Q: Which residue stands out at this site on the target?

A: An arginine in a loop, the only charged side chain on a patch of strands and loops otherwise made of hydrophobic and neutral polar residues. The target is a DUF11 domain-containing protein from Xanthomonadaceae.

Q: Here is the target sequence: MWTCRLDRGLVAMEFTVGIRSCAGAFVVAASLMASAASHAQAAPGITINTSAFQEMEVKADDGTVTRKLVPAARVVPGDEVVYEITYSNGGADSATNLAINNPVPDAVTFLVATNPPTAVSVDQGETFGNLGDLRVEGLDGQVRPAQPADITNLRWTIATLAPGAQGTIRYRVRVK

And here is the starting design, a 70-residue minibinder: SLSPEERRRKEEEFGTGLVLFVHEVRQNMKNGGPNGEKIVEENEEEFFSSYEDPDDRELAMEMFRDLMQQ

Here is the predicted structure of the unmutated complex.
């Protein structure tokens, strides 16, 4: 029993479970401070879309070469992938201190962000801080300064997002 | 139709991209707000349209369904 809407007039299918599998996850980036029983989830009308792209060179008829972002459907170890996060406020109220939290998938290693994160984690989101302040335990038990490759989670905090405002965040990772 | 070896090779070719896409879908269902399902549906259409060969697209969709159930 599951439902996946990938069909456009193809075959009638037995199907399943789309939305009801979401019950196991509490999904709201802005709710971290909600221990006071206020309904401080992401403000109504906030939309966050995360997409992974790969760059492709496209040669125009006049011989000029441009680079375009396409879905990262065929990537191999060593390839770079560009993550793009778009966020918007379609609601009537400003959002303040909007936190955008993105785990770095195990299949990739963080390289660089065009929009520097406000904080990062190197311990699966247990603690966040500036990378220069973070330490990791190496394989031999030695503690060393954290490096970009140690990053497990990225956080951007947007101080204010007025009604109708939007923004874009980009960062690069490399496939392992 | 694909031989077993050709199928395994394509599964290796598509595998990482689909893992990243599953992560993307889960993030968008979690964080997409009132438009989350619509965002996911539109992103799925765009992602799978990047497979020009219909047999590749069907294999990729099968793999995606399997990954989403994990």
């Amino acid at each position: 029993m599951w439902t996946c809407r990938l069909d456009r007039g193809l075959v009638a299918m037995e199907f399943t479970v789309g939305i009801r599998s979401c019950a196991g996850a509490f999904v709201v980036a802005a709710s971290l401070m909600a221990s006071a029983a206020s309904h401080a989830q992401a403000a109504p009308g906030i939309t966050i879309n995360t997409s992974a792209f790969q760059e492709m060179e496209v040669k125009a008829d006049d011989g000029t070469v441009t680079r375009k972002l396409v879905p990262a459907a065929r990537v191999v170890p060593g390839d770079e992938v560009v993550y793009e996060i778009t966020y918007s406020n379609g609601g009537a109220d400003s959002a303040t201190n909007l936190a955008i939290n993105n785990p770095v998938p195990d299949a990739v290693t963080f390289l660089v962000a065009t929009n520097p994160p406000t904080a990062v984690s190197v311990d699966q989101g247990e603690t966040f801080g500036n990378l220069g302040d973070l330490r990791v335990e190496g394989l031999d038990g030695q503690v060393r300064p954290a490096q970009p490759a140690d990053i497990t989670n990225l956080r951007w905090t947007i101080a204010t997002l007025a009604p109708g405002a939007q923004g874009t965040i980009r960062y690069r990772v490399r496939v392992k | 139709s694909l031989s077993p070896e050709e199928r395994r090779r394509k599964e290796e070719e598509f595998g990482t991209g689909l893992v990243l896409f599953v992560h993307e879908v889960r993030q968008n269902m979690k964080n997409g707000g009132p438009n989350g399902e619509k965002i996911v549906e539109e992103n799925e259409e765009e992602f799978f349209s990047s497979y020009e060969d219909p047999d590749d697209r069907e294999l990729a969709m099968e793999m995606f369904r399997d990954l989403m159930q994990q």

What kind of evidence is there about them?

A: Every structure and outcome here is a computer prediction, and no binding is measured in an assay.

Q: The first step changes the binder's Glu37 to Ile and Asn43 to Leu. How does it fare?

A: It ranks far worse than the start, with no reliable bound arrangement. The binder's Asn43, in helix 2, hydrogen-bonds to the target's Asn49, which leucine cannot do, while Glu37 has no steady contact. The lost bond is a plausible cause, though the two substitutions are not separated.

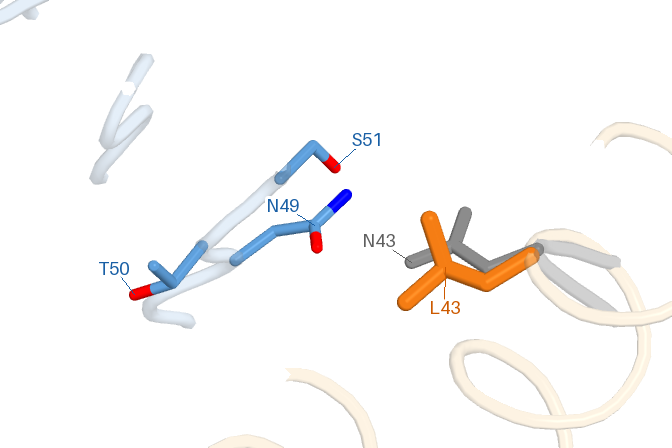
Asn43 to Leu laid onto the earlier pose near the target's Asn49, Thr50 and Ser51, with the old side chain gray, the new one orange and target residues blue. The close-ups each come from a single predicted structure, whose polar contacts are dashed; the discussion ignores those that don't recur across predictions.

Q: What about Glu45 to Asp with Gln69 to Arg?

A: This pair ranks far worse, and the binder cannot be placed with confidence. Neither Glu45 in helix 2 nor Gln69 in helix 3 touches the target steadily, so the contacts offer no explanation.

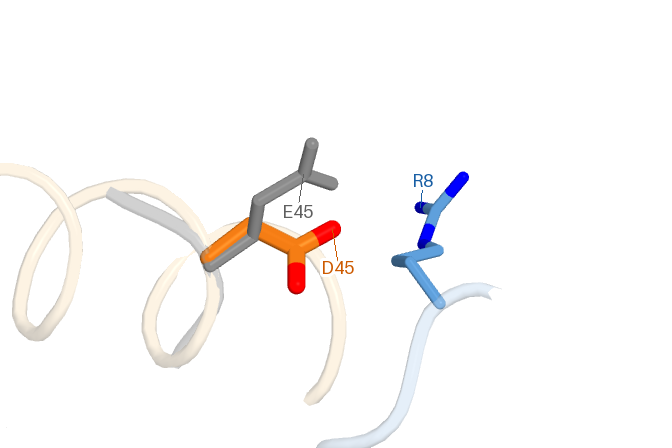
Glu45 to Asp on the earlier pose, with the target's Arg8.

Q: And Phe47 to Val on its own?

A: The design ranks far worse, and its placement becomes uncertain. The binder's Phe47, in helix 2, rests against the target's Pro71 and Ala73. Valine is probably too short to cover that surface, and it also suits a helix less well.

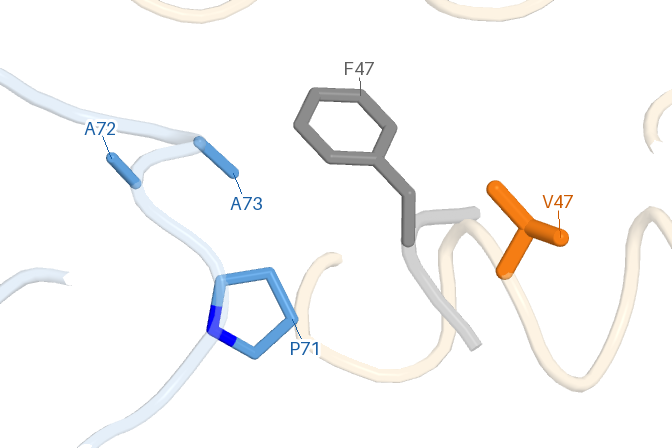
Phe47 to Val on the earlier pose, beside the target's Pro71, Ala72 and Ala73.

Q: How does Leu20 to Ile do?

A: It ranks far worse, with no dependable pose. The binder's Leu20 reaches from helix 1 to the target's Pro105 and Val108. Isoleucine is the same size but branches closer to the backbone, which suggests that this hydrophobic spot is particular about shape.

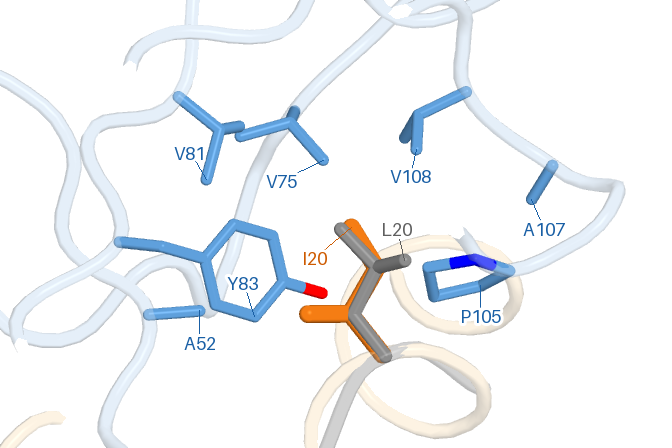
Leu20 to Ile on the earlier pose, among target residues including Val75, Pro105 and Val108.

Q: What comes of Glu13 to Lys together with Glu44 to Asp?

A: The result ranks far worse and has no convincing binding mode. The binder's Glu13, in helix 1, forms a salt bridge with the target's Arg74, and lysine would set one positive charge against another. That is the likelier cause, since Glu44 has no steady contact, but neither substitution is tested alone.

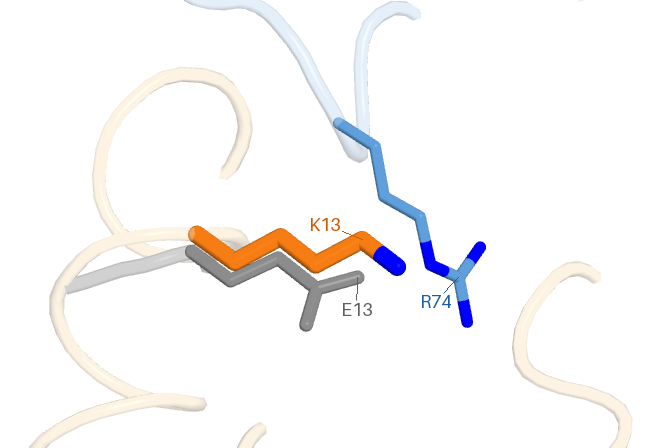
Glu13 to Lys on the earlier pose, next to the target's Arg74.

Q: The next step is Phe14 to Val and Thr16 to Ile. What happens?

A: It ranks worse. In helix 1, Phe14 grazes the target's Ala73 and Arg74, whereas valine grazes only Ala73. Ile16 keeps threonine's contacts with the target's Val75 and Val175 and adds Pro77. The binder shifts and gains polar contacts elsewhere, but its Phe47 leaves the target's Pro71 and its Ser50 loses a backbone hydrogen bond to Arg74. Either substitution could be responsible.

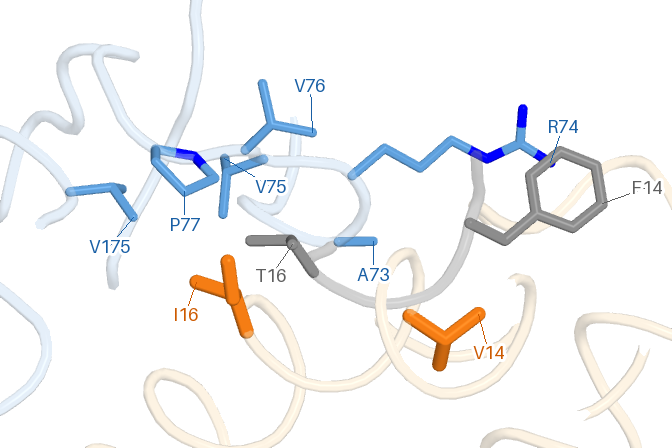
Thr16 to Ile and Phe14 to Val, with target residues including Ala73, Arg74, Val75, Pro77 and Val175.

Q: How about Gly17 to Met and Val19 to Ser?

A: Together they rank far worse, leaving no trustworthy pose. On helix 1, Gly17 only brushes the target's Ala72, Ala73 and Val75, and Val19 brushes its Ala107. Methionine may not fit where glycine allows a close approach, although the switch to a polar serine could also matter.

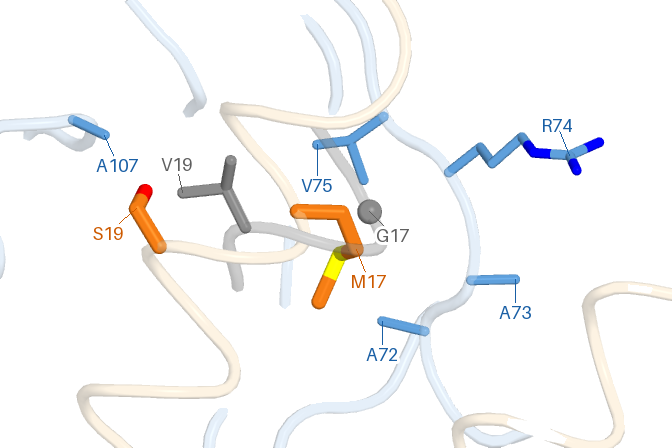
Gly17 to Met and Val19 to Ser, near the target's Ala72, Ala73, Val75 and Ala107.

Q: And Ile39 to Val with Gln69 to Ala?

A: This ranks better and becomes the best design so far. In helix 2, Ile39 lies against the target's Thr47 and Asn49, while valine touches only Asn49. Position 69 stays clear of the target. The pose shifts, giving the binder's Asn43 an extra hydrogen bond to the target's Ser51, while its Asn28 loses packing and its Ser50 loses the bond to Arg74. These mixed changes do not clearly explain the gain.

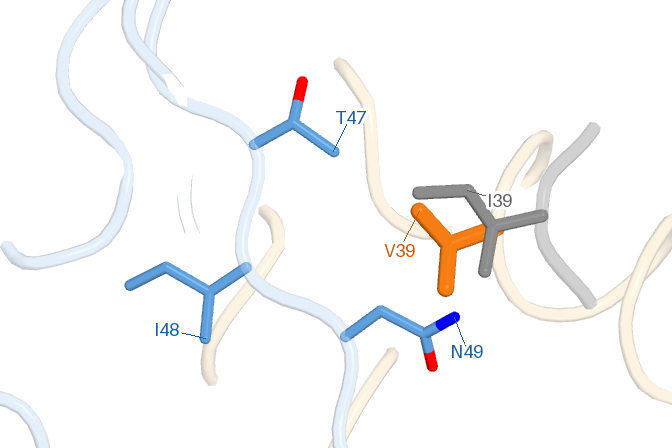
Ile39 to Val, beside the target's Thr47, Ile48 and Asn49.

Q: With those carried forward, what do Glu24 to Asp and Asn43 to Ser do?

A: They rank far worse than the best design so far, and no pose is convincing. The binder's Glu24, in helix 1, packs against the target's Thr50 and Ser51 and hydrogen-bonds to Ser51. Its Asn43 bonds to Asn49 and Ser51. Both replacements are shorter, so either may fall short of this polar strand.

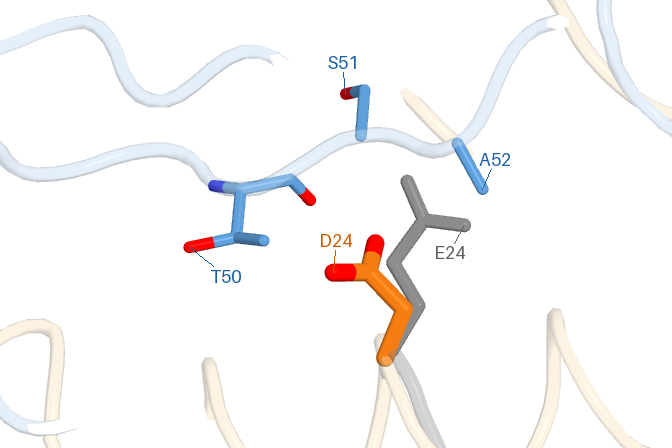
Glu24 to Asp on the earlier pose, with the target's Thr50, Ser51 and Ala52.

Q: What about Asn43 to His alone?

A: Histidine ranks better and is kept. It preserves the hydrogen bond to the target's Asn49, gives up the one to Ser51, and packs against both residues. A ring that can bond while covering more surface seems to suit this strand. The binder also shifts, so that its Gln27 bonds to the target's Asn102 while its Asn28 loses a bond to Asn49.

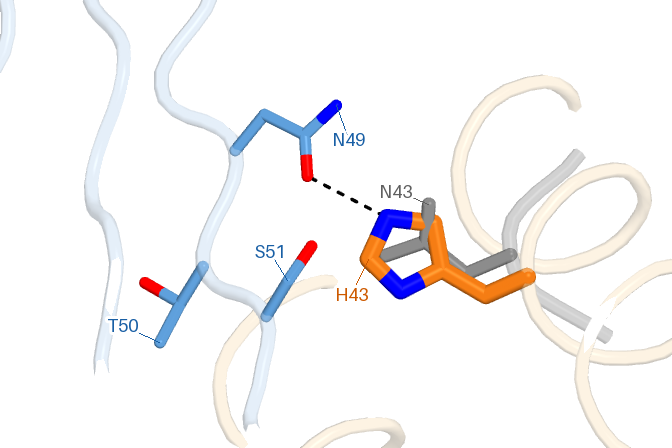
Asn43 to His, against the target's Asn49, Thr50 and Ser51.

Q: How does Thr16 to Ile fare alongside Gln27 to Leu?

A: The pair ranks better, and both join the best design so far. Thr16 at this point touches only the target's Val75, whereas isoleucine also reaches Val76, Pro77 and Val175, a hydrophobic cluster that should welcome it. Further along helix 1, Gln27 hydrogen-bonds to the target's Asn102 and the backbone of Asn101, and leucine trades those bonds for packing on Thr50 and Asn102. Added nonpolar contact may explain the gain, but neither substitution can claim it alone. Ile16 also appears in the earlier pair that ranks worse, so its companion or the background matters.

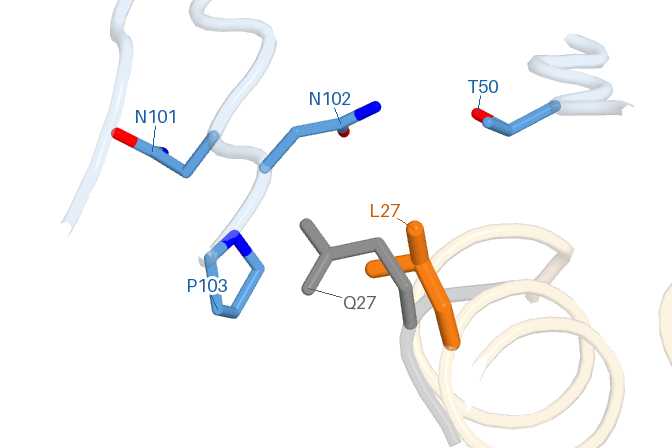
Gln27 to Leu, near the target's Thr50, Asn101, Asn102 and Pro103.

Q: What follows from Val39 to Ile and Met61 to Lys?

A: The ranking is about the same, so neither is kept. Both side chains at the binder's position 39 lie against the target's Asn49, and position 61, in helix 3, has no steady contact either way.

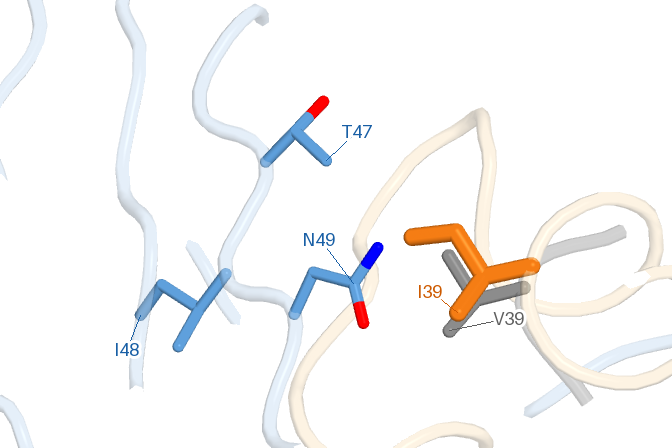
Val39 to Ile, with the target's Thr47, Ile48 and Asn49.

Q: And Glu13 to Ser with Phe47 to Leu?

A: That design ranks far worse and cannot be positioned reliably. Serine cannot make Glu13's salt bridge with the target's Arg74, and leucine lacks the flat ring that Phe47 lays on the target's Ala73. Both losses fit the earlier results at these positions, though their shares are unknown.

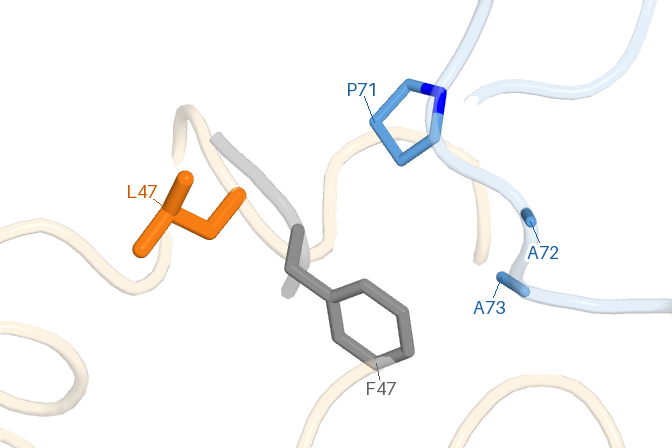
Phe47 to Leu on the earlier pose, by the target's Pro71, Ala72 and Ala73.

Q: What do Val19 to Ile and Asp56 to Glu bring?

A: They leave the ranking essentially level. Ile19 just reaches the target's Ala107, where valine has no steady contact. In helix 3, Asp56 by now has a salt bridge to the target's Arg74, and glutamate retains it, so either acid seems to serve. A few contacts come and go elsewhere, and the best design so far stands.

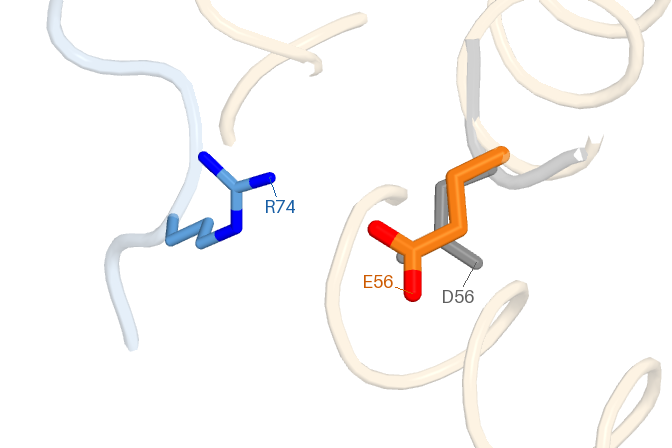
Asp56 to Glu, with the target's Arg74.

Q: How do Asn31 to Ile and His43 to Asn turn out?

A: They rank far worse, with no credible pose. The binder's Asn31, in helix 1, rests against the target's Ile48, and its His43 bonds to Asn49 and covers Ser51. Earlier designs dock with Asn43, which points some suspicion at Ile31, whose branching may distort that part of the helix. This pair cannot settle it.

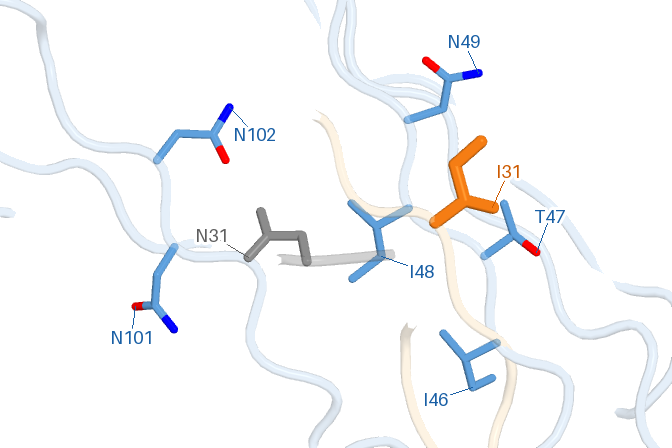
Asn31 to Ile on the earlier pose, near target residues including Ile48, Asn101 and Asn102.

Q: What about Asp66 to Glu?

A: It ranks about the same and is not adopted. This helix 3 position has no steady target contact with either residue, and the charge is unchanged.

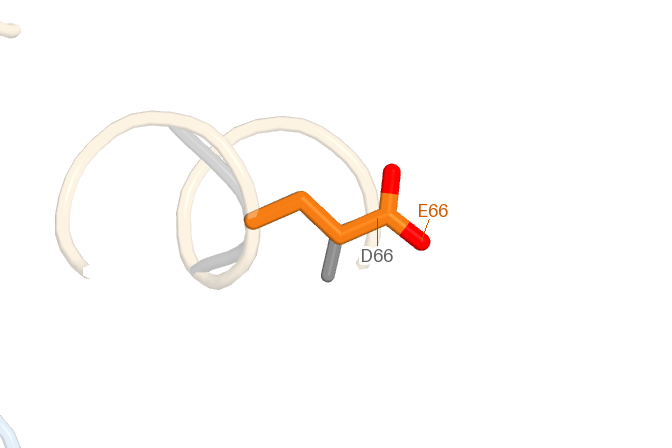
Asp66 to Glu with the old binder laid onto the new pose, and no target residue close enough to draw.

Q: And Asn35 to Gln with Val39 to Ile?

A: The ranking hardly moves, so the best design so far stays. The binder's Asn35, in helix 2, hydrogen-bonds to the target's Thr47, while glutamine only skims it, so that bond appears dispensable. Ile39 meets the target's Asn49 just as valine does.

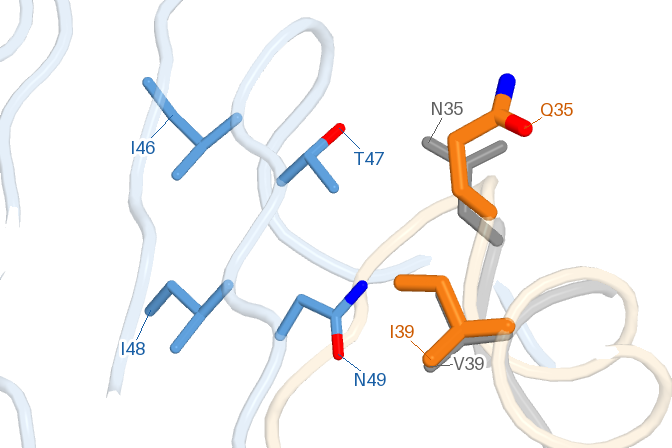
Val39 to Ile and Asn35 to Gln, along the target's Ile46, Thr47, Ile48 and Asn49.

Q: How does Val39 to Ile do with Asp56 to Glu?

A: It ranks much the same, and neither is kept. The contacts with the target's Asn49 and Arg74 persist, and the binder's Ser50 regains its backbone bond to Arg74 without evident benefit. Since restoring Ile39 repeatedly makes little difference, valine is not clearly the source of the earlier gain.

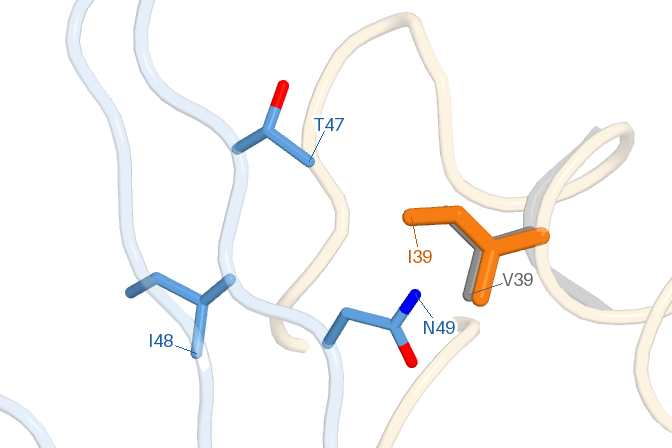
Val39 to Ile, next to the target's Thr47, Ile48 and Asn49.

Q: Which design is best overall?

A: The one carrying Thr16 to Ile, Gln27 to Leu, Ile39 to Val, Asn43 to His and Gln69 to Ala. It ranks far better than the start, and its interface is predicted with confidence.

Its sequence is: SLSPEERRRKEEEFGIGLVLFVHEVRLNMKNGGPNGEKVVEEHEEEFFSSYEDPDDRELAMEMFRDLMAQ

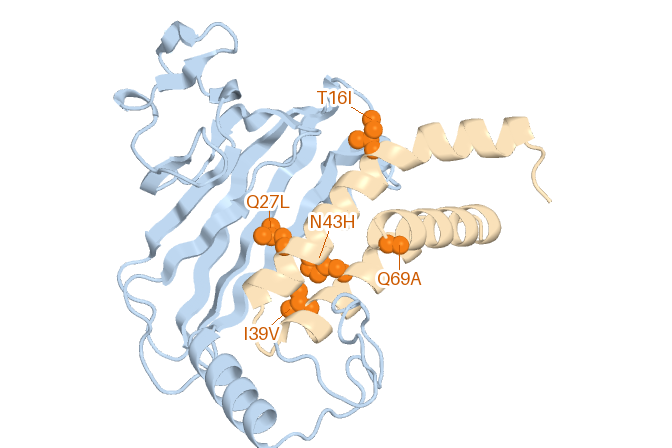
The whole final complex, with the target pale blue, the binder pale orange and side chains that differ from the start as orange spheres.

Q: What does this target want from a binder?

A: The predictions favor acids around the target's Arg74, with glutamate at binder position 13 and either aspartate or glutamate at 56. They favor hydrophobic side chains of particular shapes: Leu20 on the target's Pro105 and Val108, and Phe47 on its Ala73. Ile16 on the cluster around the target's Val75 and Leu27 on its Thr50 and Asn102 are favored as a pair.

Along the target's strand from Ile48 to Ala52, they favor polar groups with enough reach, above all the binder's His43, which both bonds and packs, with Glu24, Asn28 and Asn31 alongside. The binder's His23 also bonds to the backbone of the target's Pro103, though no step tests it. Position 39 accepts valine or isoleucine.

The clearest substitutions to avoid are isoleucine at 20 and valine at 47. On the weaker evidence of paired substitutions, the predictions also disfavor removing the acid at 13, adding bulk at 17, shortening 24, branching at 31, and leucine or serine at 43.